# A minibinder on the surface of a 2OG-Fe(II) oxygenase

The surface covered on the target, a 2OG-Fe(II) oxygenase from Pseudomonadota, combines a helix bearing acidic side chains, a patch of leucines and tyrosine, and loops containing aspartates. An 84-residue minibinder meets it with helices 1 and 3. All structures and binding effects here are computed predictions, not measurements.

Target sequence: MNPTPDSPLLQHLVDDIAEQGWSMQSVFLPSDLTGALAAECRARSEAGELAAASVGRGAGQAVREGIRGDHIQWLEPGQSAACDRYLELMDCLRQALNRGLYLGLEDFECHFALYPPGAFYQKHLDRFRDDDRRTVSAVLYLNDDWQPQDAGELRLYLPDGAEREVPPLGGSLVLFLSSDFPHEVLPANRERLSLTGWFRRRA

Starting binder: MEESEEERRERERAAANARLARQITREGRALIREFVENGGRLSPEGEEKLKELQERLKELRASKMAFLAEIHVDHLQKLVEENQ

Predicted complex (target, then binder):
Amino acid sequence: MNPTPDSPLLQHLVDDIAEQGWSMQSVFLPSDLTGALAAECRARSEAGELAAASVGRGAGQAVREGIRGDHIQWLEPGQSAACDRYLELMDCLRQALNRGLYLGLEDFECHFALYPPGAFYQKHLDRFRDDDRRTVSAVLYLNDDWQPQDAGELRLYLPDGAEREVPPLGGSLVLFLSSDFPHEVLPANRERLSLTGWFRRRA
Amino acid sequence: MEESEEERRERERAAANARLARQITREGRALIREFVENGGRLSPEGEEKLKELQERLKELRASKMAFLAEIHVDHLQKLVEENQ
């Protein structure tokens, strides 16, 4: 089901961001689209198309496995029907966020992320000071049959000192203000798949 | 590893600032709805509330949690100015 910008699902996400700065939706994508995206991520990995992710910007970019251990490939329009459907849904969400929060989001960029077993991403903020256009972070999970013993939670650090751990359940979406919520990816006991992206404002 | 007194005070301030930011955002959204629904105008009560939100935002400005609150108050202020 591809909601419109005014659908109750998207409006609930917008309201959560307004009220608390983050949202989690346990059933965001239908299972057939989730499965198609997961299969595509695995196929690209088997074809050697995912690359170890780097940290930093510009000339300071480097792969640092002690900081993050995922392998990624950026999505672009026209790569596949499943990817295009996801990008269209996220454009609807962009419009809903703009209507409800006046954020002036211009685009959405995202990549597949594959964490091998044991790989992690240290606590960080997604937005860099002053120069980073990233405004709302969005993570869609692609894993099926995830069990508590698989681990691999996203740990979101809240301002009151609380922590929220979110298991990476297929079809679920986590949104948060990129500048406001430090977070980390805990190591999992199996391969962990996601689509990670950012809605961006004008510079 | 025990939280120091200074760390506890910082955490409590961050939580209070987050609550204030959420209040400002919520009230700003309500005023923007009033403005739109009333044909591009705020009531006198709405104008007074906008001033109140602007003052509360000054207290919040040093906080990294002010982003969304600033967005809403600034948006409403621009809308009001465009209709004057």
């Amino acid at each position: 089901m591809n909601p419109t910008p005014d659908s109750p699902l998207l409006q609930h996400l917008v309201d959560d961001i307004a009220e608390q700065g983050w949202s989690m939706q346990s059933v965001f994508l239908p299972s057939d689209l989730t499965g198609a995206l997961a299969a595509e991520c695995r196929a690209r990995s088997e074809a050697g198309e995912l690359a170890a992710a780097s940290v930093g910007r510009g000339a300071g970019q480097a792969v640092r496995e002690g900081i993050r251990g995922d392998h990624i490939q950026w999505l672009e329009p026209g790569q596949s029907a499943a990817c295009d459907r996801y990008l269209e849904l996220m454009d609807c969400l962009r419009q809903a966020l703009n209507r409800g929060l006046y954020l002036g989001l211009e685009d959405f960029e995202c990549h597949f992320a594959l964490y091998p077993p044991g790989a992690f991403y240290q606590k960080h903020l997604d937005r860099f000071r002053d120069d980073d256009r990233r405004t709302v972070s969005a993570v869609l999970y692609l894993n099926d049959d995830w069990q508590p013993q698989d681990a691999g939670e996203l740990r979101l650090y809240l301002p009151d000192g609380a922590e929220r751990e979110v298991p990476p359940l297929g079809g679920s979406l986590v949104l948060f203000l990129s500048s406001d919520f430090p977070h980390e990816v805990l190591p999992a006991n199996r391969e962990r798949l996601s689509l990670t992206g950012w809605f961006r404002r004008r510079a | 590893m025990e939280e120091s007194e200074e760390e506890r005070r910082e955490r409590e301030r961050a939580a209070a600032n987050a609550r204030l930011a959420r209040q400002i955002t919520r009230e700003g959204r309500a005023l923007i709805r009033e403005f739109v629904e009333n044909g591009g105008r705020l009531s006198p009560e709405g104008e007074e509330k906008l001033k109140e939100l602007q003052e509360r935002l000054k207290e919040l400005r040093a906080s990294k949690m002010a982003f969304l609150a600033e967005i809403h108050v600034d948006h409403l202020q621009k809308l009001v100015e465009e209709n004057q």

Each variant edits the parent sequence, meaning the best binder so far, and is compared with it.

## Helix 1 and the target's acidic helix

Problem: Binder Arg22 rests against target Glu19, and binder Thr25 grazes target Ala18. Could R22V+T25I give a tighter predicted hold?

Solution: No, a looser one is predicted. The variant has no reliable placement, so its contacts are unknown. Removing a positive charge beside target Glu19 may contribute.

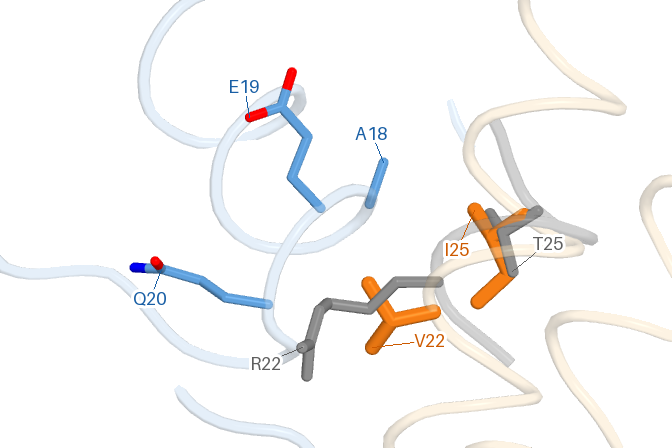
R22V+T25I near target Ala18, Glu19 and Gln20, with old side chains gray, new ones orange and target residues blue. Only one of the repeated predictions is pictured each time, with dashes for its possible hydrogen bonds; the discussion ignores those that don't recur across predictions.

Problem: Binder Arg26 and Arg29 form salt bridges with target Glu19 and Asp15, respectively. Binder Thr25 brushes target Ala18, while binder Met65 meets target Pro159 and Asp180. Which way does T25Y+R26N+R29Y+M65H shift predicted affinity?

Solution: Downward; affinity is expected to drop. No dependable pose emerges, but neither asparagine nor tyrosine can replace an arginine's charge, which is a plausible cost.

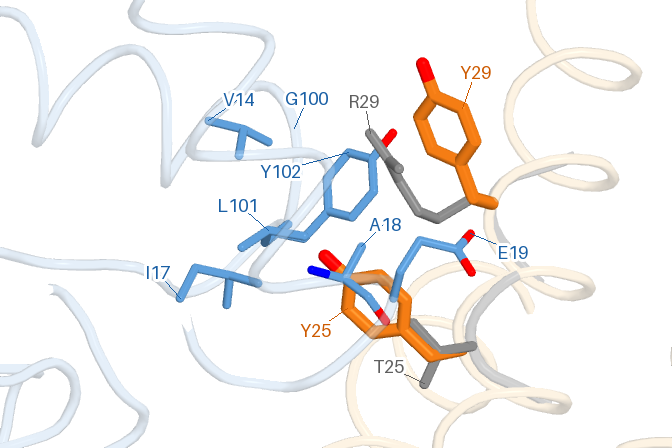
R29Y and T25Y, laid onto the parent's pose, near target Ala18, Glu19 and Leu101.

## Helix 3 and the patch around target Tyr102

Problem: Binder Ala15 touches target Asp160, and binder His72 lies against target Leu101 and Tyr102. Does A15T+H72Y bring stronger predicted binding than the parent sequence?

Solution: No, predicted binding weakens. The new contacts are uncertain. Tyrosine may be too large for position 72, though the threonine could also be responsible.

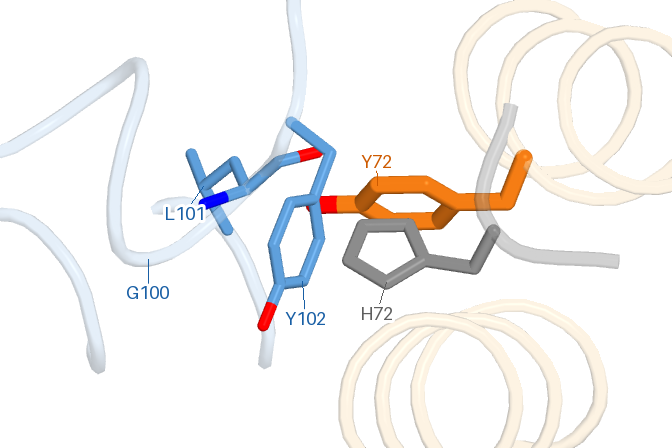
H72Y beside target Gly100, Leu101 and Tyr102.

Problem: Binder Arg11 lies along target Asp160 and Gly161, and binder Ile71 meets target Tyr102 and Leu103. How is modelled binding affected by R11N+I71F?

Solution: Negatively, in the prediction, and the binder's position is unresolved. A rigid ring may fit poorly at 71, or losing arginine near an aspartate may matter.

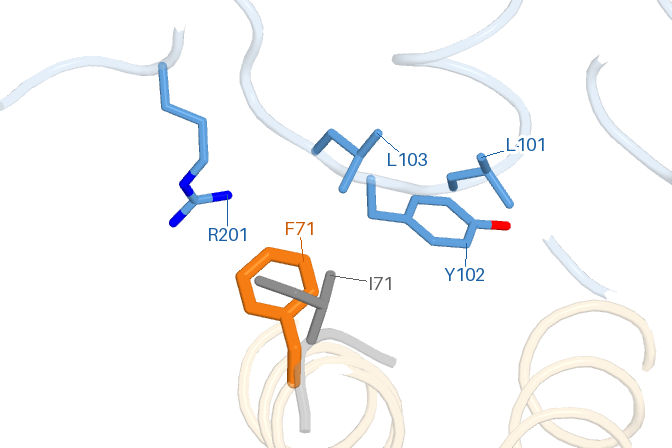
I71F, laid onto the parent's pose, near target Tyr102, Leu103 and Arg201.

Problem: A15W+H72Y replaces the binder's alanine against target Asp160 and its histidine against target Leu101 and Tyr102. With budget only for predicted improvements, does it qualify?

Solution: It doesn't; computed binding goes down, with no trustworthy pose. Both variants carrying binder Tyr72 fall behind, which suggests crowding, but both also enlarge position 15.

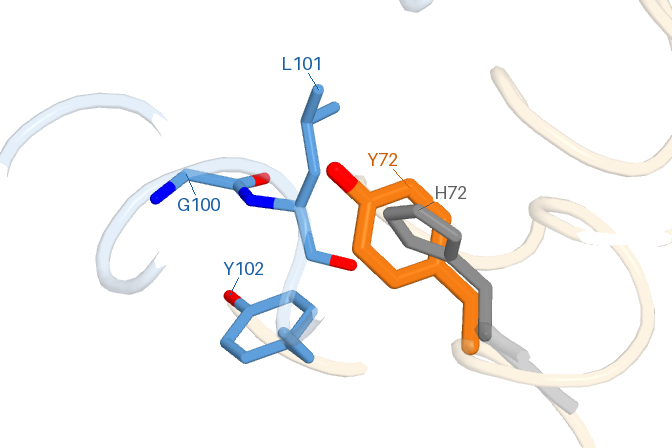
H72Y, laid onto the parent's pose, with target Gly100, Leu101 and Tyr102.

Problem: Binder Ala30 has no lasting target contact, whereas binder His72 touches target Leu101 and Tyr102. If the binder carried A30R+H72N, would predicted binding get stronger?

Solution: No, it is predicted to weaken instead. The complex is too uncertain to inspect, but small, polar asparagine may cover these largely nonpolar neighbours poorly.

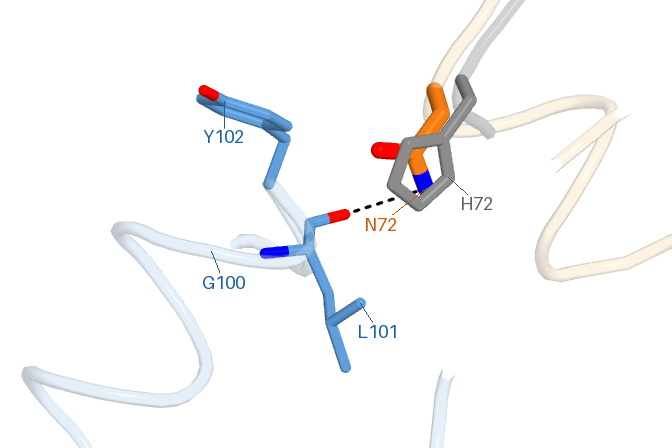
H72N next to target Gly100, Leu101 and Tyr102.

Problem: Binder Leu68 nestles among target Ile17, Ala18 and Leu177, one turn from the histidine on target Leu101 and Tyr102. Could L68V+H72E tighten the modelled hold?

Solution: No, the modelled hold loosens, and no clear arrangement appears. Valine has less reach than leucine, and glutamate brings charge to a greasy patch; either could hurt.

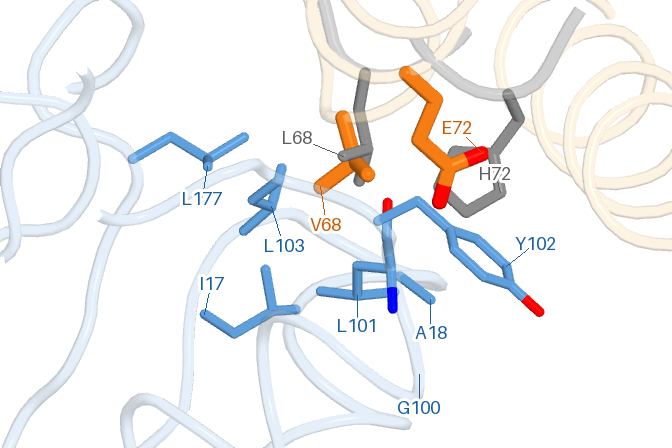
L68V+H72E among target Ile17, Ala18, Leu101, Tyr102 and Leu177.

Problem: Binder Arg13 makes no persistent target contact, and binder His72 still sits on target Leu101 and Tyr102. Predict the direction in which R13E+H72I shifts affinity.

Solution: Upward; predicted affinity rises greatly, and both edits enter the parent sequence. Binder Glu13 stays off the target, while Ile72 keeps the histidine's partners. Binder Arg29 gains contact with target Leu101, and binder Leu68 loses target Ala18. Isoleucine may suit the nonpolar patch in this background, but these modest changes do not explain so large a gain, and neither edit is tested alone.

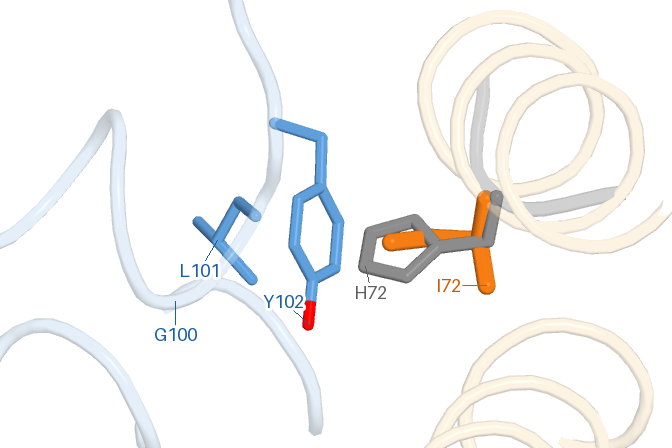
H72I alongside target Gly100, Leu101 and Tyr102.

Problem: Binder Met65 touches target Pro159 and Asp180, and binder Leu68 touches target Ile17 and Leu177. Binder Ile71 and Ile72 share target Tyr102, with Ile72 also on target Leu101. Does M65H+L68W+I71E+I72M strengthen predicted binding over the parent sequence?

Solution: No, predicted binding weakens sharply, leaving no credible pose. Bulky tryptophan and charged glutamate could each disrupt this hydrophobic face.

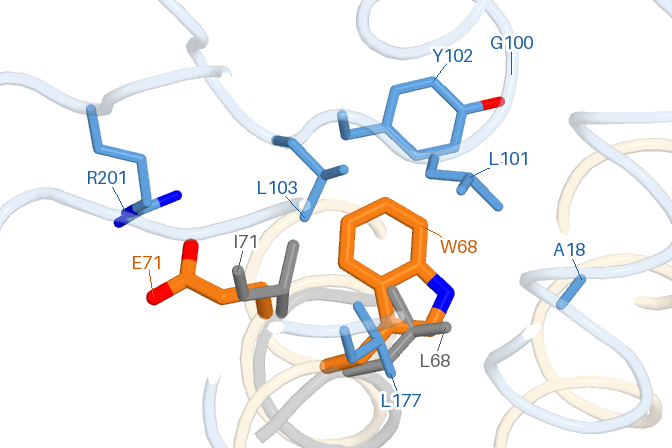
L68W and I71E, laid onto the parent's pose, near target Tyr102, Leu103 and Leu177.

## The charged rim and the neighbouring core

Problem: Binder Arg26 pairs with target Glu19, while binder Lys64 only skims target Ser179 and Asp180. How is computed binding affected by R26K+K64M?

Solution: Very negatively, as computed. Binder Lys26 keeps the salt bridge and Met64 rests on target Asp180, but binder Phe67 and Leu68 lose target Leu103 and Leu177, respectively. Removing a positive charge near an acidic loop may unsettle the adjacent packing, though R26K could contribute.

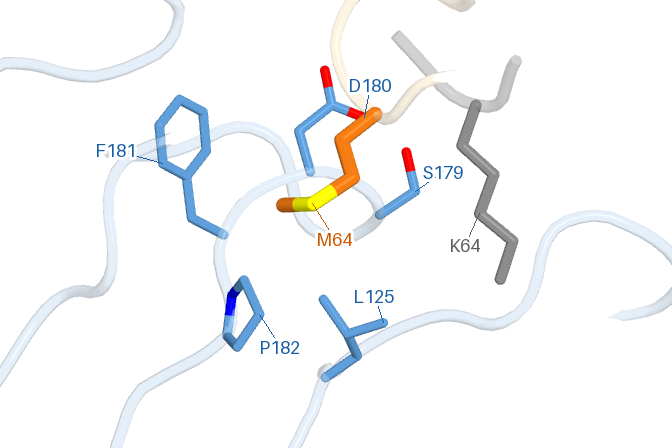
K64M near target Ser179, Asp180 and Phe181.

Problem: Binder Ala14 grazes target Pro159, and binder Ala15 touches target Asp160. Binder Arg26 and Arg29 bridge to target Glu19 and Asp15. If only predicted gains merit funding, does A14V+A15L+R26E+R29M qualify?

Solution: It doesn't; predicted binding falls steeply, and the placement is unreliable. Both arginine charges disappear, and binder Glu26 probably repels target Glu19.

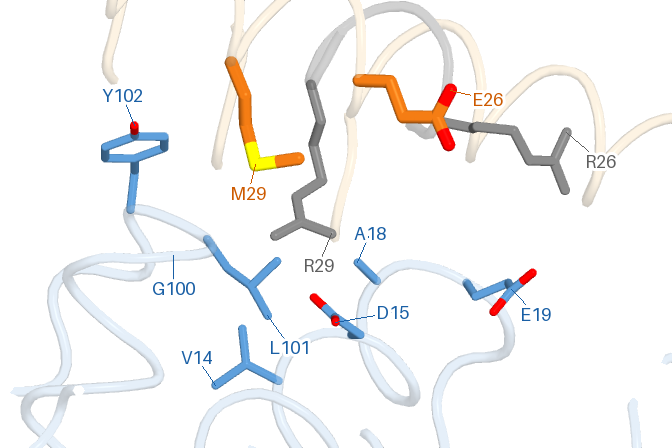
R29M and R26E with target Asp15, Ala18, Glu19 and Leu101.

Problem: Binder Arg26 pairs with target Glu19; binder Arg29 pairs with target Asp15 and leans on target Ala18 and Leu101. If the binder carried R26A+R29D, would modelled binding strengthen?

Solution: No, it is predicted to weaken greatly, with no settled pose. Only these arginines change, so at least one substitution is costly, probably through a lost salt bridge or repulsion from target Asp15.

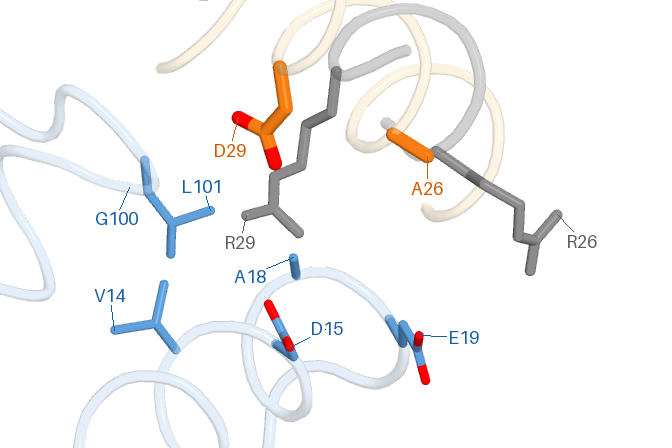
R26A+R29D near target Asp15, Ala18 and Glu19.

Problem: Binder Arg11 contacts target Asp160 and Gly161, and binder Leu68 contacts target Ile17 and Leu177. Could R11A+L68F give a tighter predicted hold?

Solution: No, a much looser hold is predicted, and new contacts cannot be assigned. Variants with valine, tryptophan or phenylalanine at 68 all lose, suggesting a site shaped for leucine, although each carries other edits.

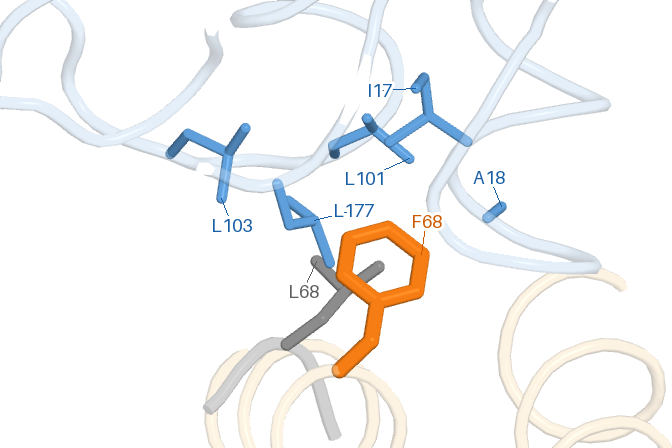
L68F among target Ile17, Leu101, Leu103 and Leu177.

Problem: Binder Arg11 meets target Asp160 and Gly161, and binder Arg29 bridges to target Asp15. Binder Phe67 covers target Leu103 and Thr135, while binder His75 touches target Tyr102. Predict how R11V+R29L+F67Y+H75L shifts affinity.

Solution: Downward; expected affinity drops a long way, and the binder sits differently. Its Val11 now meets target Lys123 and His124, and its Tyr67 scarcely reaches target Ser179. Binder Leu29 and Leu75 touch target Leu101 and Tyr102, respectively. Losing the salt bridge and the phenylalanine packing may let the binder shift.

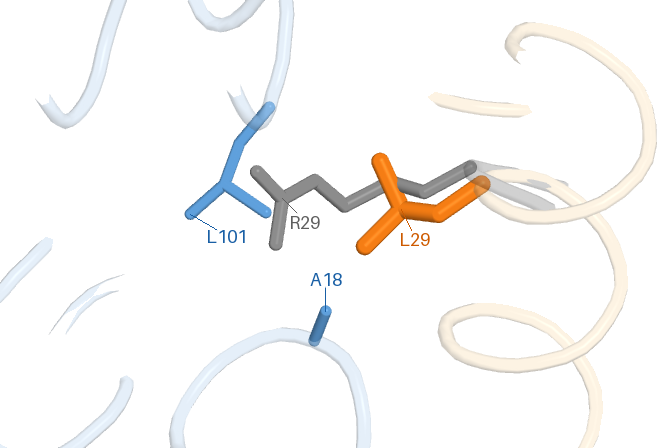
R29L near target Ala18 and Leu101, with the parent laid onto the variant's pose.

Problem: Binder Ala62, in a loop, and Leu76, in helix 3, lack stable target contacts. Binder Ile71 and Ile72 touch target Tyr102, and Ile72 also meets target Leu101. Does A62P+I71V+I72H+L76I bring stronger predicted binding than the parent sequence?

Solution: Yes, stronger binding is predicted, and all four edits are kept. Binder Val71 and the restored His72 retain those partners, while Pro62 and Ile76 stay off the target. Binder Lys64 gains a salt bridge to target Asp132 and packing against target Thr135 and Leu177; binder Arg11 and Ala15 release the loop around target Asp160. Proline or the smaller valine may reseat helix 3, but no edit is isolated. Isoleucine at 72 is evidently dispensable here.

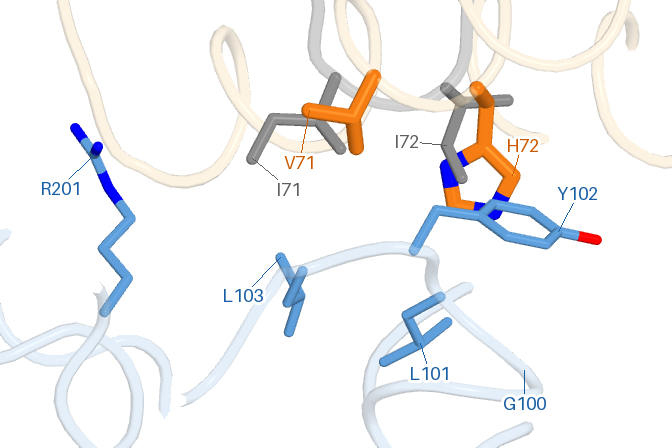
I72H and I71V beside target Leu101, Tyr102 and Leu103.

## The whole interface

The best design overall carries R13E+A62P+I71V+L76I. It is predicted to bind far better than the starting binder, with a confidently modelled interface.

Final binder: MEESEEERREREEAAANARLARQITREGRALIREFVENGGRLSPEGEEKLKELQERLKELRPSKMAFLAEVHVDHIQKLVEENQ

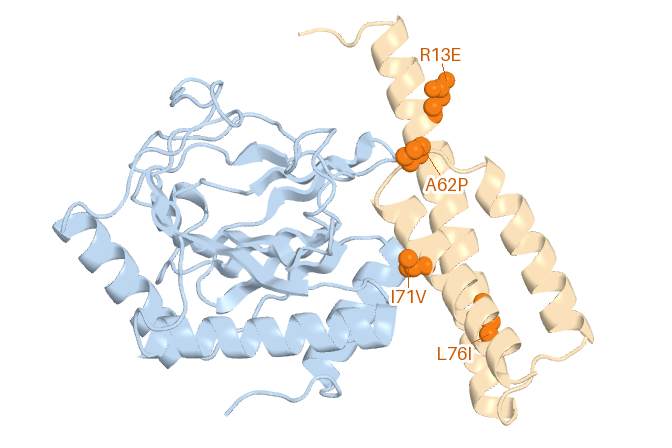
The final complex, with the target pale blue, the binder pale orange and side chains that differ from the start as orange spheres.

The predictions favor positive charges around a hydrophobic centre. Binder Arg22 and Arg26 pair with target Glu19, binder Arg29 with target Asp15, and binder Lys64 with target Asp132. In the centre, nonpolar binder Met65, Phe67 and Leu68 together cover target Ile17, Leu101, Leu103 and Leu177. Binder Ile32, Val71, His72 and His75 surround target Tyr102, with valine or isoleucine suiting 71, and histidine or isoleucine suiting 72, depending on the background.

The predictions disfavor neutralizing or reversing those positive charges, resizing binder Leu68, and placing acids or large aromatic rings at binder positions 71 and 72. Because every variant combines edits, these preferences for single positions remain inferences.